Researcher: The target is a polyketide cyclase/dehydrase from Wickerhamomyces, with this sequence: MGRLFVNTEVEINAPPSKVREILLDFKTYNDWNTLIRDPKIEKSSSNSQDPFKLIKGDVLKFFFIPLNGTGYPVVETNTEQEFSWLGVGGHRLIFSGLHFFKFKSIDDGKKTILVHGEDFTGLLVGPFKWFKGGEKEVEKGYTQLSNVIKQRAETSNL

The starting minibinder is: MSKEEKKRKKFFESITPNARIAVREFRKEGMGEDEIKKNVLFMFNKPFPKEAEAKTDELLRER

The predicted pose of the binder on its target:
């Protein structure tokens, strides 16, 4: 069973609530999100289309740009401190990833450390590490998205 | 061996041991043979689709 842990950080000159608002603003993803297109709430326990109301077990529908494919990740955490989901490729034994965004408060809540990463597990993860700069390419893509979020948060925080 | 042949060989050699494990684990869990084939093909999903099907069928014939 293979495992790969990706973890990136960026400092953002905006409060954690602003950073979280951007990540939950599904209606604008197609304007800025470099990893995900056409986000939709596929199944919600509250029967709501409001991403702020997402809870563990709710099902999303995302088009993942790097994979050129649609996935149905399941929300794991949606709090003031973290937004995360579990994605599965094929079967959970084959490929799964817990994708997370953590909003760490610094400077008395005026700034954020955005922790953006993924904990990949499964039988395909071992081979994945050895092909086409898999780990480096994932880190590059996650850092790219975090920098876009930083720019949007800092611009709208003025 | 050509560059293309080396790439093909490395691709299958890197995945096949774990695909064999997947077949065994899916059978233990009672998954039907057609569903097992679909999941294992997912593991070989690129870039050699004809060889992926042949390799998957070979693994499914193993005990």
């Amino acid at each position: 069973m293979g495992r790969l842990f990706v973890n990136t950080e960026v400092e953002i000159n905006a409060p954690p609530s602003k950073v979280r608002e951007i990540l939950l603003d599904f209606k604008t993803y197609n304007d800025w999100n470099t990893l995900i297109r056409d986000p939709k709430i596929e199944k919600s326990s509250s029967n709501s289309q409001d991403p702020f109301k997402l809870i563990k077990g709710d099902v999303l529908k995302f088009f993942f740009i790097p994979l050129n494919g649609t996935g149905y990740p399941v929300v794991e955490t949606n709090t003031e401190q973290e937004f995360s989901w579990l994605g599965v490729g094929g079967h959970r034994l084959i490929f799964s990833g817990l994708h997370f965004f953590k909003f760490k408060s610094i400077d008395d809540g005026k700034k954020t450390i955005l922790v953006h990463g993924e904990d990949f597990t499964g039988l395909l993860v071992g081979p994945f590490k050895w092909f086409k700069g898999g780990e480096k390419e994932v880190e590059k893509g996650y850092t790219q998205l975090s920098n876009v979020i930083k720019q949007r948060a800092e611009t709208s925080n003025l | 061996m050509s560059k293309e042949e080396k790439k093909r060989k490395k691709f299958f050699e890197s995945i096949t041991p774990n695909a064999r494990i997947a077949v065994r684990e899916f059978r233990k869990e009672g998954m039907g043979e057609d569903e097992i084939k679909k999941n294992v093909l997912f593991m070989f999903n690129k870039p050699f689709p004809k060889e992926a099907e042949a390799k998957t069928d070979e693994l499914l014939r193993e005990r």

Modeller: All structures and outcomes here are computed predictions, not laboratory measurements.

Researcher: The first mutant combines N18F, A22G and F42H. What do those residues touch?

Modeller: In the binder's first helix, Asn18 rests against target Leu123 and hydrogen-bonds to its backbone, while Ala22 just grazes it. Phe42, in the second helix, covers target Gly89, Gly90 and Ile94. The mutant ranks lower than the starting design, our reference, and has no reliable pose. Phenylalanine cannot make that side-chain hydrogen bond, glycine loosens helices and histidine is more polar, so any swap could be responsible.

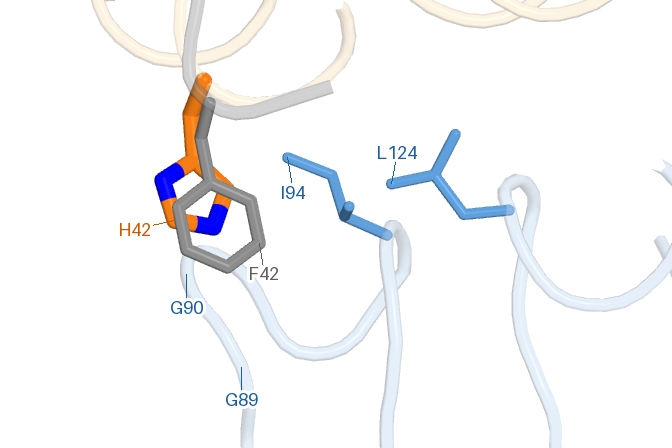
F42H near target Gly89, Gly90, Ile94 and Leu124, with the old side chain gray, the new one orange and target residues blue. Here and below, any dashes link polar atoms that lie close in one sampled model; only those that persist from model to model count as bonds in the text.

Researcher: What about E4K with P47N?

Modeller: Neither Glu4, in the first helix, nor Pro47, in the loop after the second, keeps steady contact with the target. The mutant ranks about level, and the reference stays. The new residues make no lasting contact either, which probably explains it.

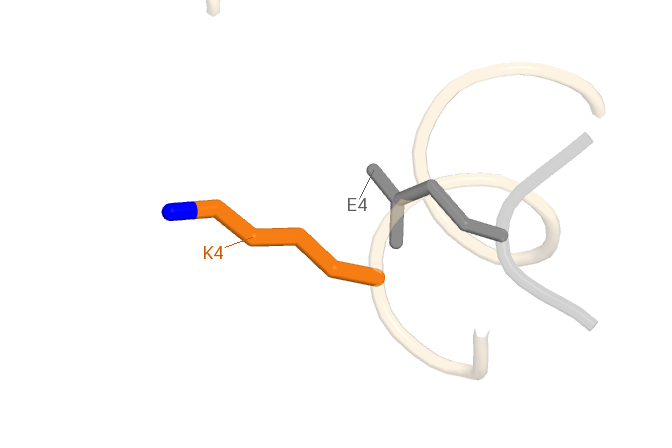
E4K, with no target residue close enough to draw.

Researcher: And E25W with M31L?

Modeller: Glu25, in the first helix, lies against target Leu93, and the binder's loop residue Met31 brushes target His91. This pair scores far below the reference, with no dependable placement. Tryptophan may be too bulky there, but the swaps cannot be separated.

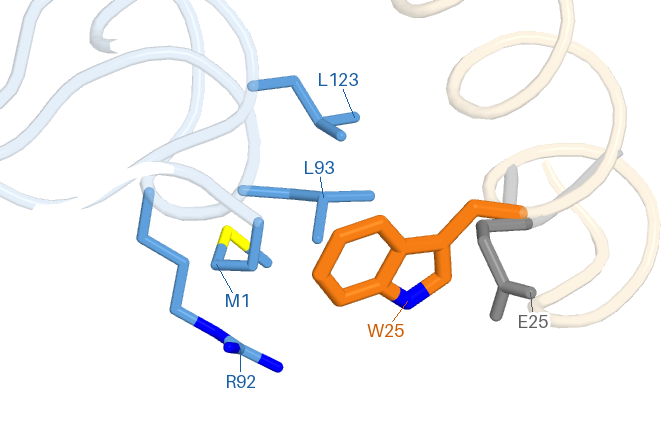
E25W laid onto the reference pose, near target Met1, Arg92, Leu93 and Leu123.

Researcher: Suppose M31L comes with F42Q and M43F?

Modeller: Besides Met31 and Phe42, that changes Met43, which reaches from the second helix to target Ile94, Leu123 and Leu124. The combination is computed to be strongly unfavorable, and its pose is uncertain. Glutamine removes an aromatic face, and a rigid ring may fit poorly where flexible methionine sat.

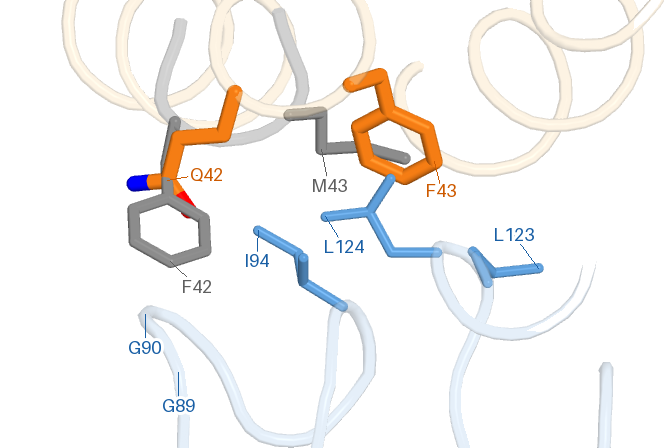
M43F and F42Q near target Gly89, Gly90, Ile94, Leu123 and Leu124.

Researcher: How do I15F and N39F fare?

Modeller: Ile15, in the first helix, contacts target Leu124 and Pro127, while Asn39, in the second, meets target Ile94. The mutant ranks lower and finds no convincing pose. Either ring might be hard to accommodate, even beside hydrophobic partners.

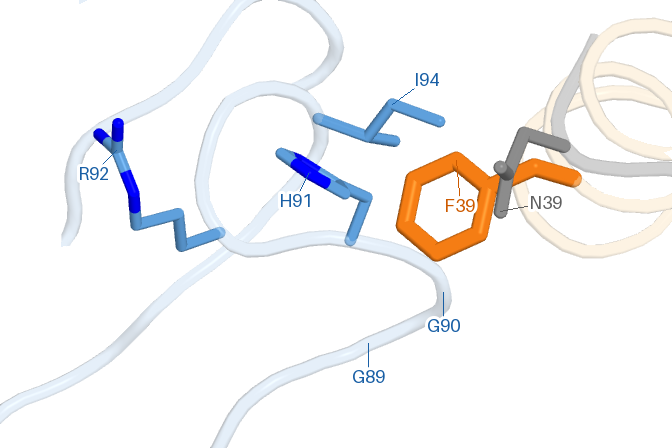
N39F laid onto the reference pose, near target Gly89, Gly90, His91, Arg92 and Ile94.

Researcher: What happens with F26Y and N39Q?

Modeller: Phe26, in the first helix, nestles against the target loop carrying His91, Leu93 and Ile94, and binder Asn39 shares Ile94. The result scores below the reference, without a trustworthy pose. Both swaps are conservative; burying tyrosine's hydroxyl could be costly, but no contacts confirm that.

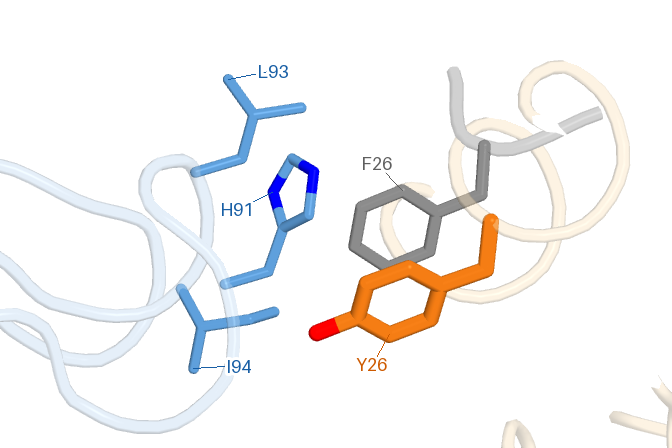
F26Y near target His91, Leu93 and Ile94.

Researcher: What about N18S with P47N?

Modeller: Asn18 supplies the hydrogen bond to the backbone of target Leu123, and Pro47 has no steady partner. This mutant ranks higher and becomes the reference, carrying both swaps forward. Ser18 keeps the bond and the packing, Asn47 makes no lasting contact, and binder Met43 lets go of Leu123. Since P47N made little difference alongside E4K, serine is the likelier cause, perhaps making the same bond with less bulk.

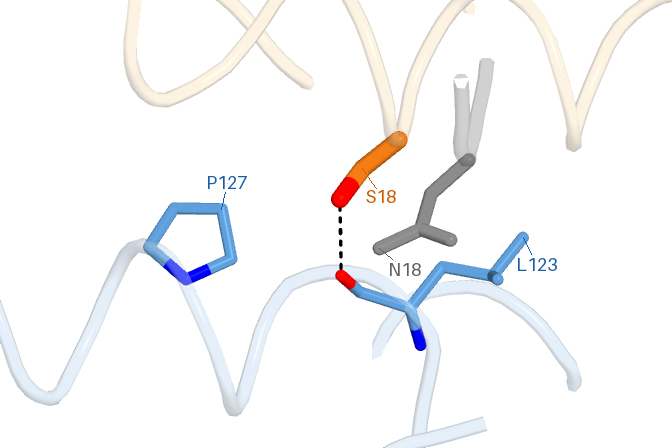
N18S near target Leu123 and Pro127.

Researcher: From there, what do S14L, I15V and A22M do?

Modeller: All lie in the first helix, where Ser14 touches target Phe131, Ile15 now touches target Pro127, and Ala22 skims target Leu123. The mutant falls far below the new reference, with no reliable pose. Valine shortens a contact residue and methionine may crowd a close approach, but no single swap can be blamed.

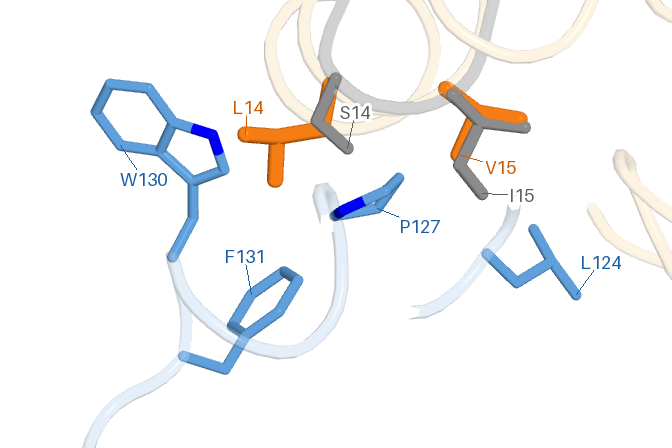
S14L and I15V near target Leu124, Pro127, Trp130 and Phe131.

Researcher: And M43Y with N45G?

Modeller: In the second helix, Met43 sits against target Ile94 and Leu124, while Asn45 has no regular partner. The pair is computed to be highly unfavorable, and its placement is unresolved. A ring may again suit position 43 poorly, or glycine may weaken the helix.

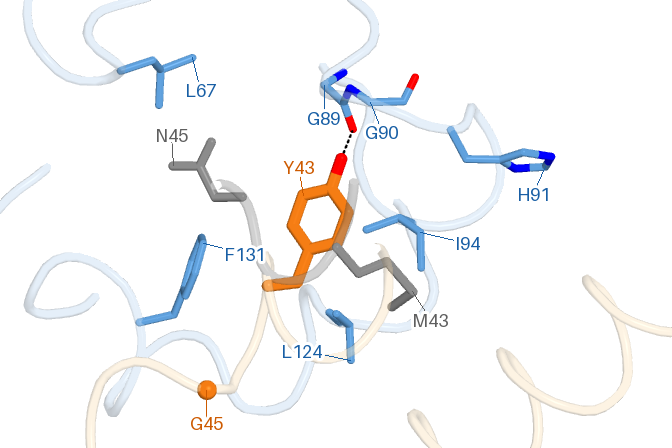
M43Y and N45G near target Leu67, Gly89, Gly90, His91, Ile94, Leu124 and Phe131.

Researcher: How about I21V and N39M?

Modeller: Ile21, in the first helix, leans on target Leu123, and Asn39 on target Ile94. The ranking is essentially unchanged, so neither swap is kept. Val21 still reaches Leu123, and Met39 adds target Gly90 to Ile94. Both positions seem to allow some variation, though the extra contact brings no net gain.

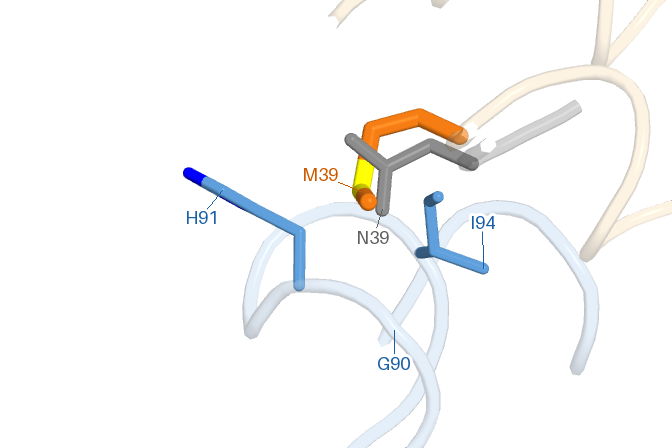
N39M near target Gly90, His91 and Ile94.

Researcher: What comes of S14A, P17A and K46M?

Modeller: Ser14 touches target Phe131. Pro17, in the first helix, and Lys46, in the loop after the second, have no steady target contacts. The mutant scores far above the reference and replaces it, with all three swaps retained. Ala14 meets both Pro127 and Phe131 on a target helix, and Met46 reaches Phe128 there. Binder Lys7 and Lys10 gain Phe131, and binder Phe11 gains Pro127 as Ile15 loses it. Alanine favors helices more than serine or proline does, and methionine suits an aromatic neighbor, so a steadier helix and wider hydrophobic coverage may both contribute.

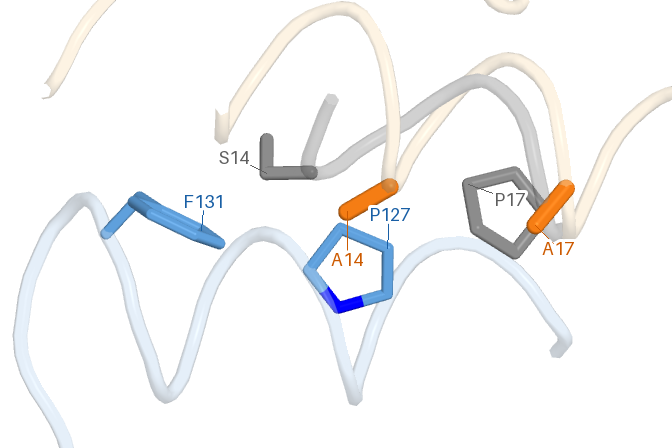
S14A and P17A near target Pro127 and Phe131.

Researcher: Next, what of A14P, A22G and M43K?

Modeller: Ala14 rests on target Pro127 and Phe131, Ala22 grazes target Leu123, and Met43 contacts target Ile94 and Leu124. This one ranks much lower, with no credible pose. Proline and glycine can both disrupt the first helix, and lysine brings charge to a hydrophobic patch.

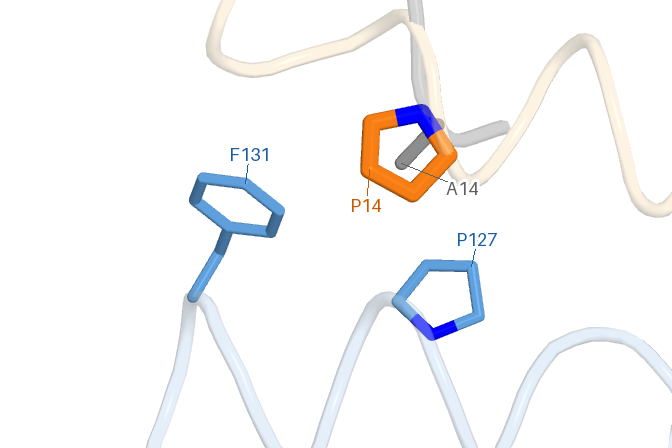
A14P laid onto the reference pose, near target Pro127 and Phe131.

Researcher: And A14L, A22K and F42Q?

Modeller: That changes the same two alanines, plus the ring over target Gly89, Gly90 and Ile94. The set is computed to be very unfavorable, leaving the pose uncertain. Glycines expose backbone that a flat ring can cover, so losing Phe42 is a plausible cause, as is a long, charged residue at binder position 22.

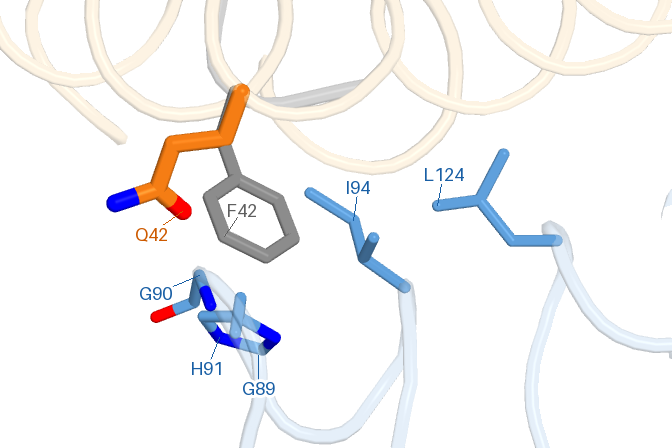
F42Q laid onto the reference pose, near target Gly89, Gly90, His91, Ile94 and Leu124.

Researcher: What about K10W, S18F and A22K?

Modeller: Along the first helix, Lys10 touches target Phe131, Ser18 hydrogen-bonds to the backbone of target Leu123, and Ala22 sits at that leucine's edge. The mutant scores far below the reference and has no settled placement. Phe18 forfeits the bond and, with Lys22, may crowd Leu123.

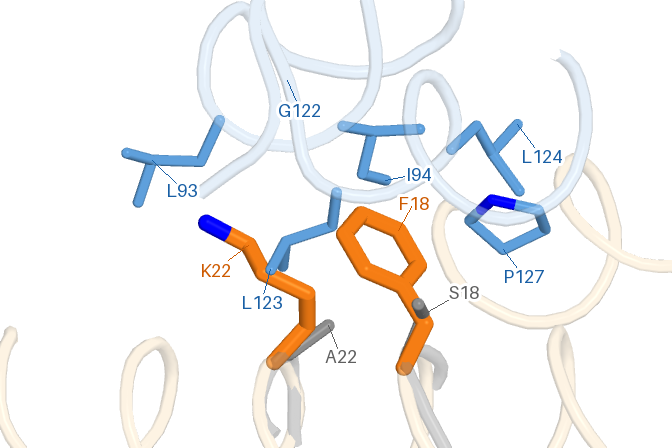
S18F and A22K laid onto the reference pose, near target Leu93, Ile94, Gly122, Leu123, Leu124 and Pro127.

Researcher: How do I15W and M43L compare?

Modeller: Binder Ile15 and Met43 both touch target Leu124, and Met43 also meets target Ile94. The pair ranks far lower, with no dependable pose. Both replacements are hydrophobic, so shape may be the issue: tryptophan is much larger, and leucine branches where methionine does not.

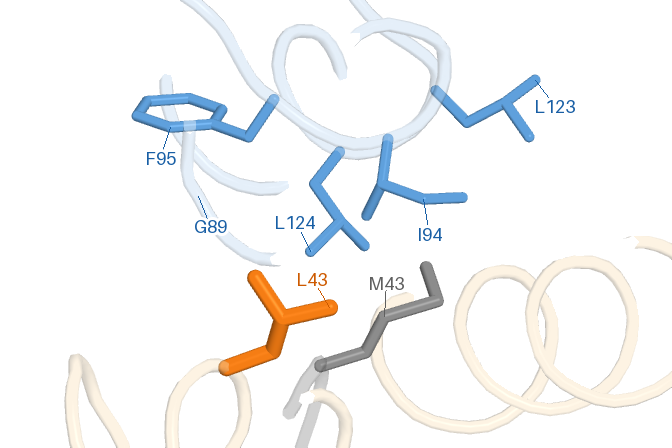
M43L near target Gly89, Ile94, Phe95, Leu123 and Leu124.

Researcher: What follows from K10Q and F26A?

Modeller: Lys10 lies against target Phe131, and Phe26 against target His91, Leu93 and Ile94. Together the swaps are computed to be strongly unfavorable. The binder shifts, leaving Ala26 only brushing His91. Gln10 moves to target Trp130, which binder Lys7 also touches and hydrogen-bonds through the backbone, while binder Arg8 meets Phe131. Binder Ser18 loses target Leu123 entirely, and binder Phe11 loses target Lys132. Removing the ring probably releases an anchor, though K10Q may contribute.

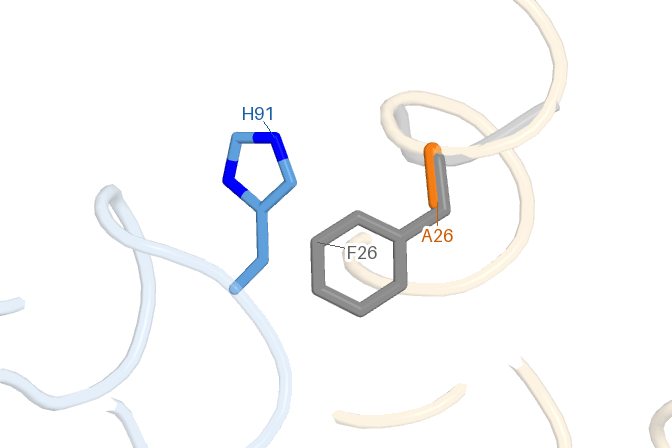
F26A near target His91, with the old binder laid onto the new pose.

Researcher: And S18T with F42M?

Modeller: Ser18 bonds to the backbone of target Leu123, and Phe42 spans target Gly89, Gly90 and Ile94. The mutant lands far below the reference. Thr18 still touches Leu123 but loses the hydrogen bond, and Met42 retains only Gly89. A new bond from binder Asn39 to the backbone of target His91 evidently does not compensate. Threonine's methyl may misalign its hydroxyl, and methionine lacks the ring's broad face.

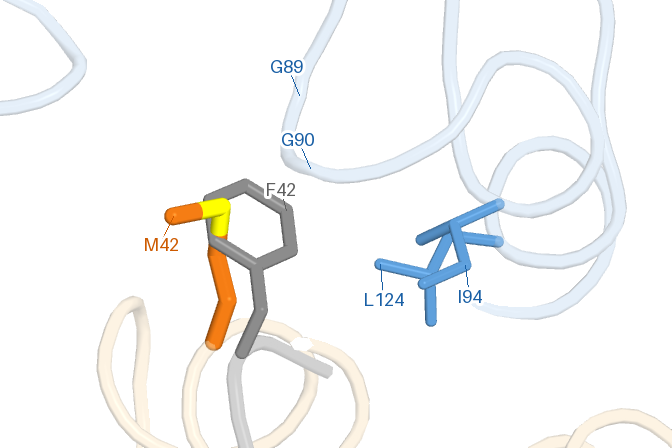
F42M near target Gly89, Gly90, Ile94 and Leu124.

Researcher: What do K10W and A14W do?

Modeller: Both old residues touch target Phe131, and Ala14 also meets target Pro127. The mutant ranks about the same, so the reference stands. Trp10 keeps Phe131, Trp14 adds target Gly126 and Trp130, and binder Ile15 regains Pro127. These positions apparently have room for bulk without profiting from it, which suggests that the earlier mutants with K10W or leucine at 14 suffered from their other swaps.

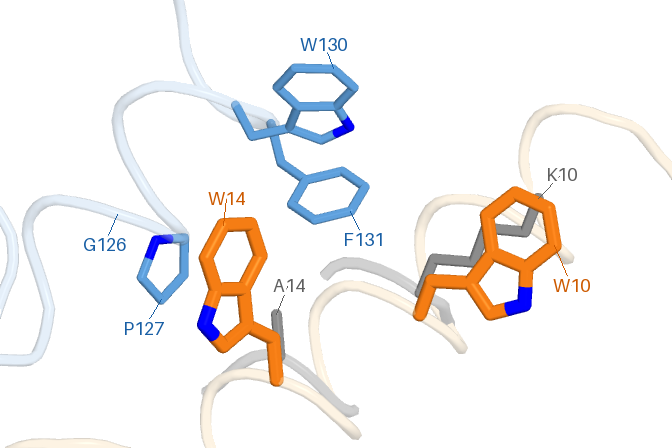
A14W and K10W near target Gly126, Pro127, Trp130 and Phe131.

Researcher: Which design is best overall?

Modeller: The one carrying S14A, P17A, N18S, K46M and P47N, which ranks far higher than the start and has a confidently predicted interface. Its sequence is: MSKEEKKRKKFFEAITASARIAVREFRKEGMGEDEIKKNVLFMFNMNFPKEAEAKTDELLRER

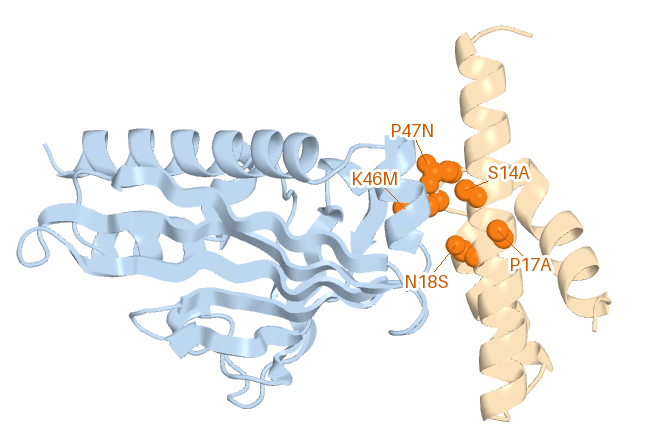
The final complex, with the target pale blue, the binder pale orange and side chains that differ from the start as orange spheres.

Researcher: So what does this target want from a binder?

Modeller: The predictions favor hydrophobic coverage of two neighboring regions. On the target helix, binder Phe11 spans Pro127, Phe128, Phe131 and Lys132, supported by binder Lys7, Lys10, Ala14 and Met46, while binder Asn47 hydrogen-bonds to Lys132 in the final model. Over the target stretch from Gly89 to Ile94, they favor phenylalanine at binder positions 26 and 42. Between these regions, they favor isoleucine at 15 and flexible methionine at 43 against target Leu124, and serine at 18 bonding to the backbone of target Leu123.

Binder positions 10 and 14 tolerate tryptophan, 21 valine and 39 methionine, all without gain. The predictions argue against losing the rings or the serine's bond, adding bulk or charge at 22 or 43, and placing glycine or proline within the helices. Because the swaps come in groups, these preferences are inferences about individual positions.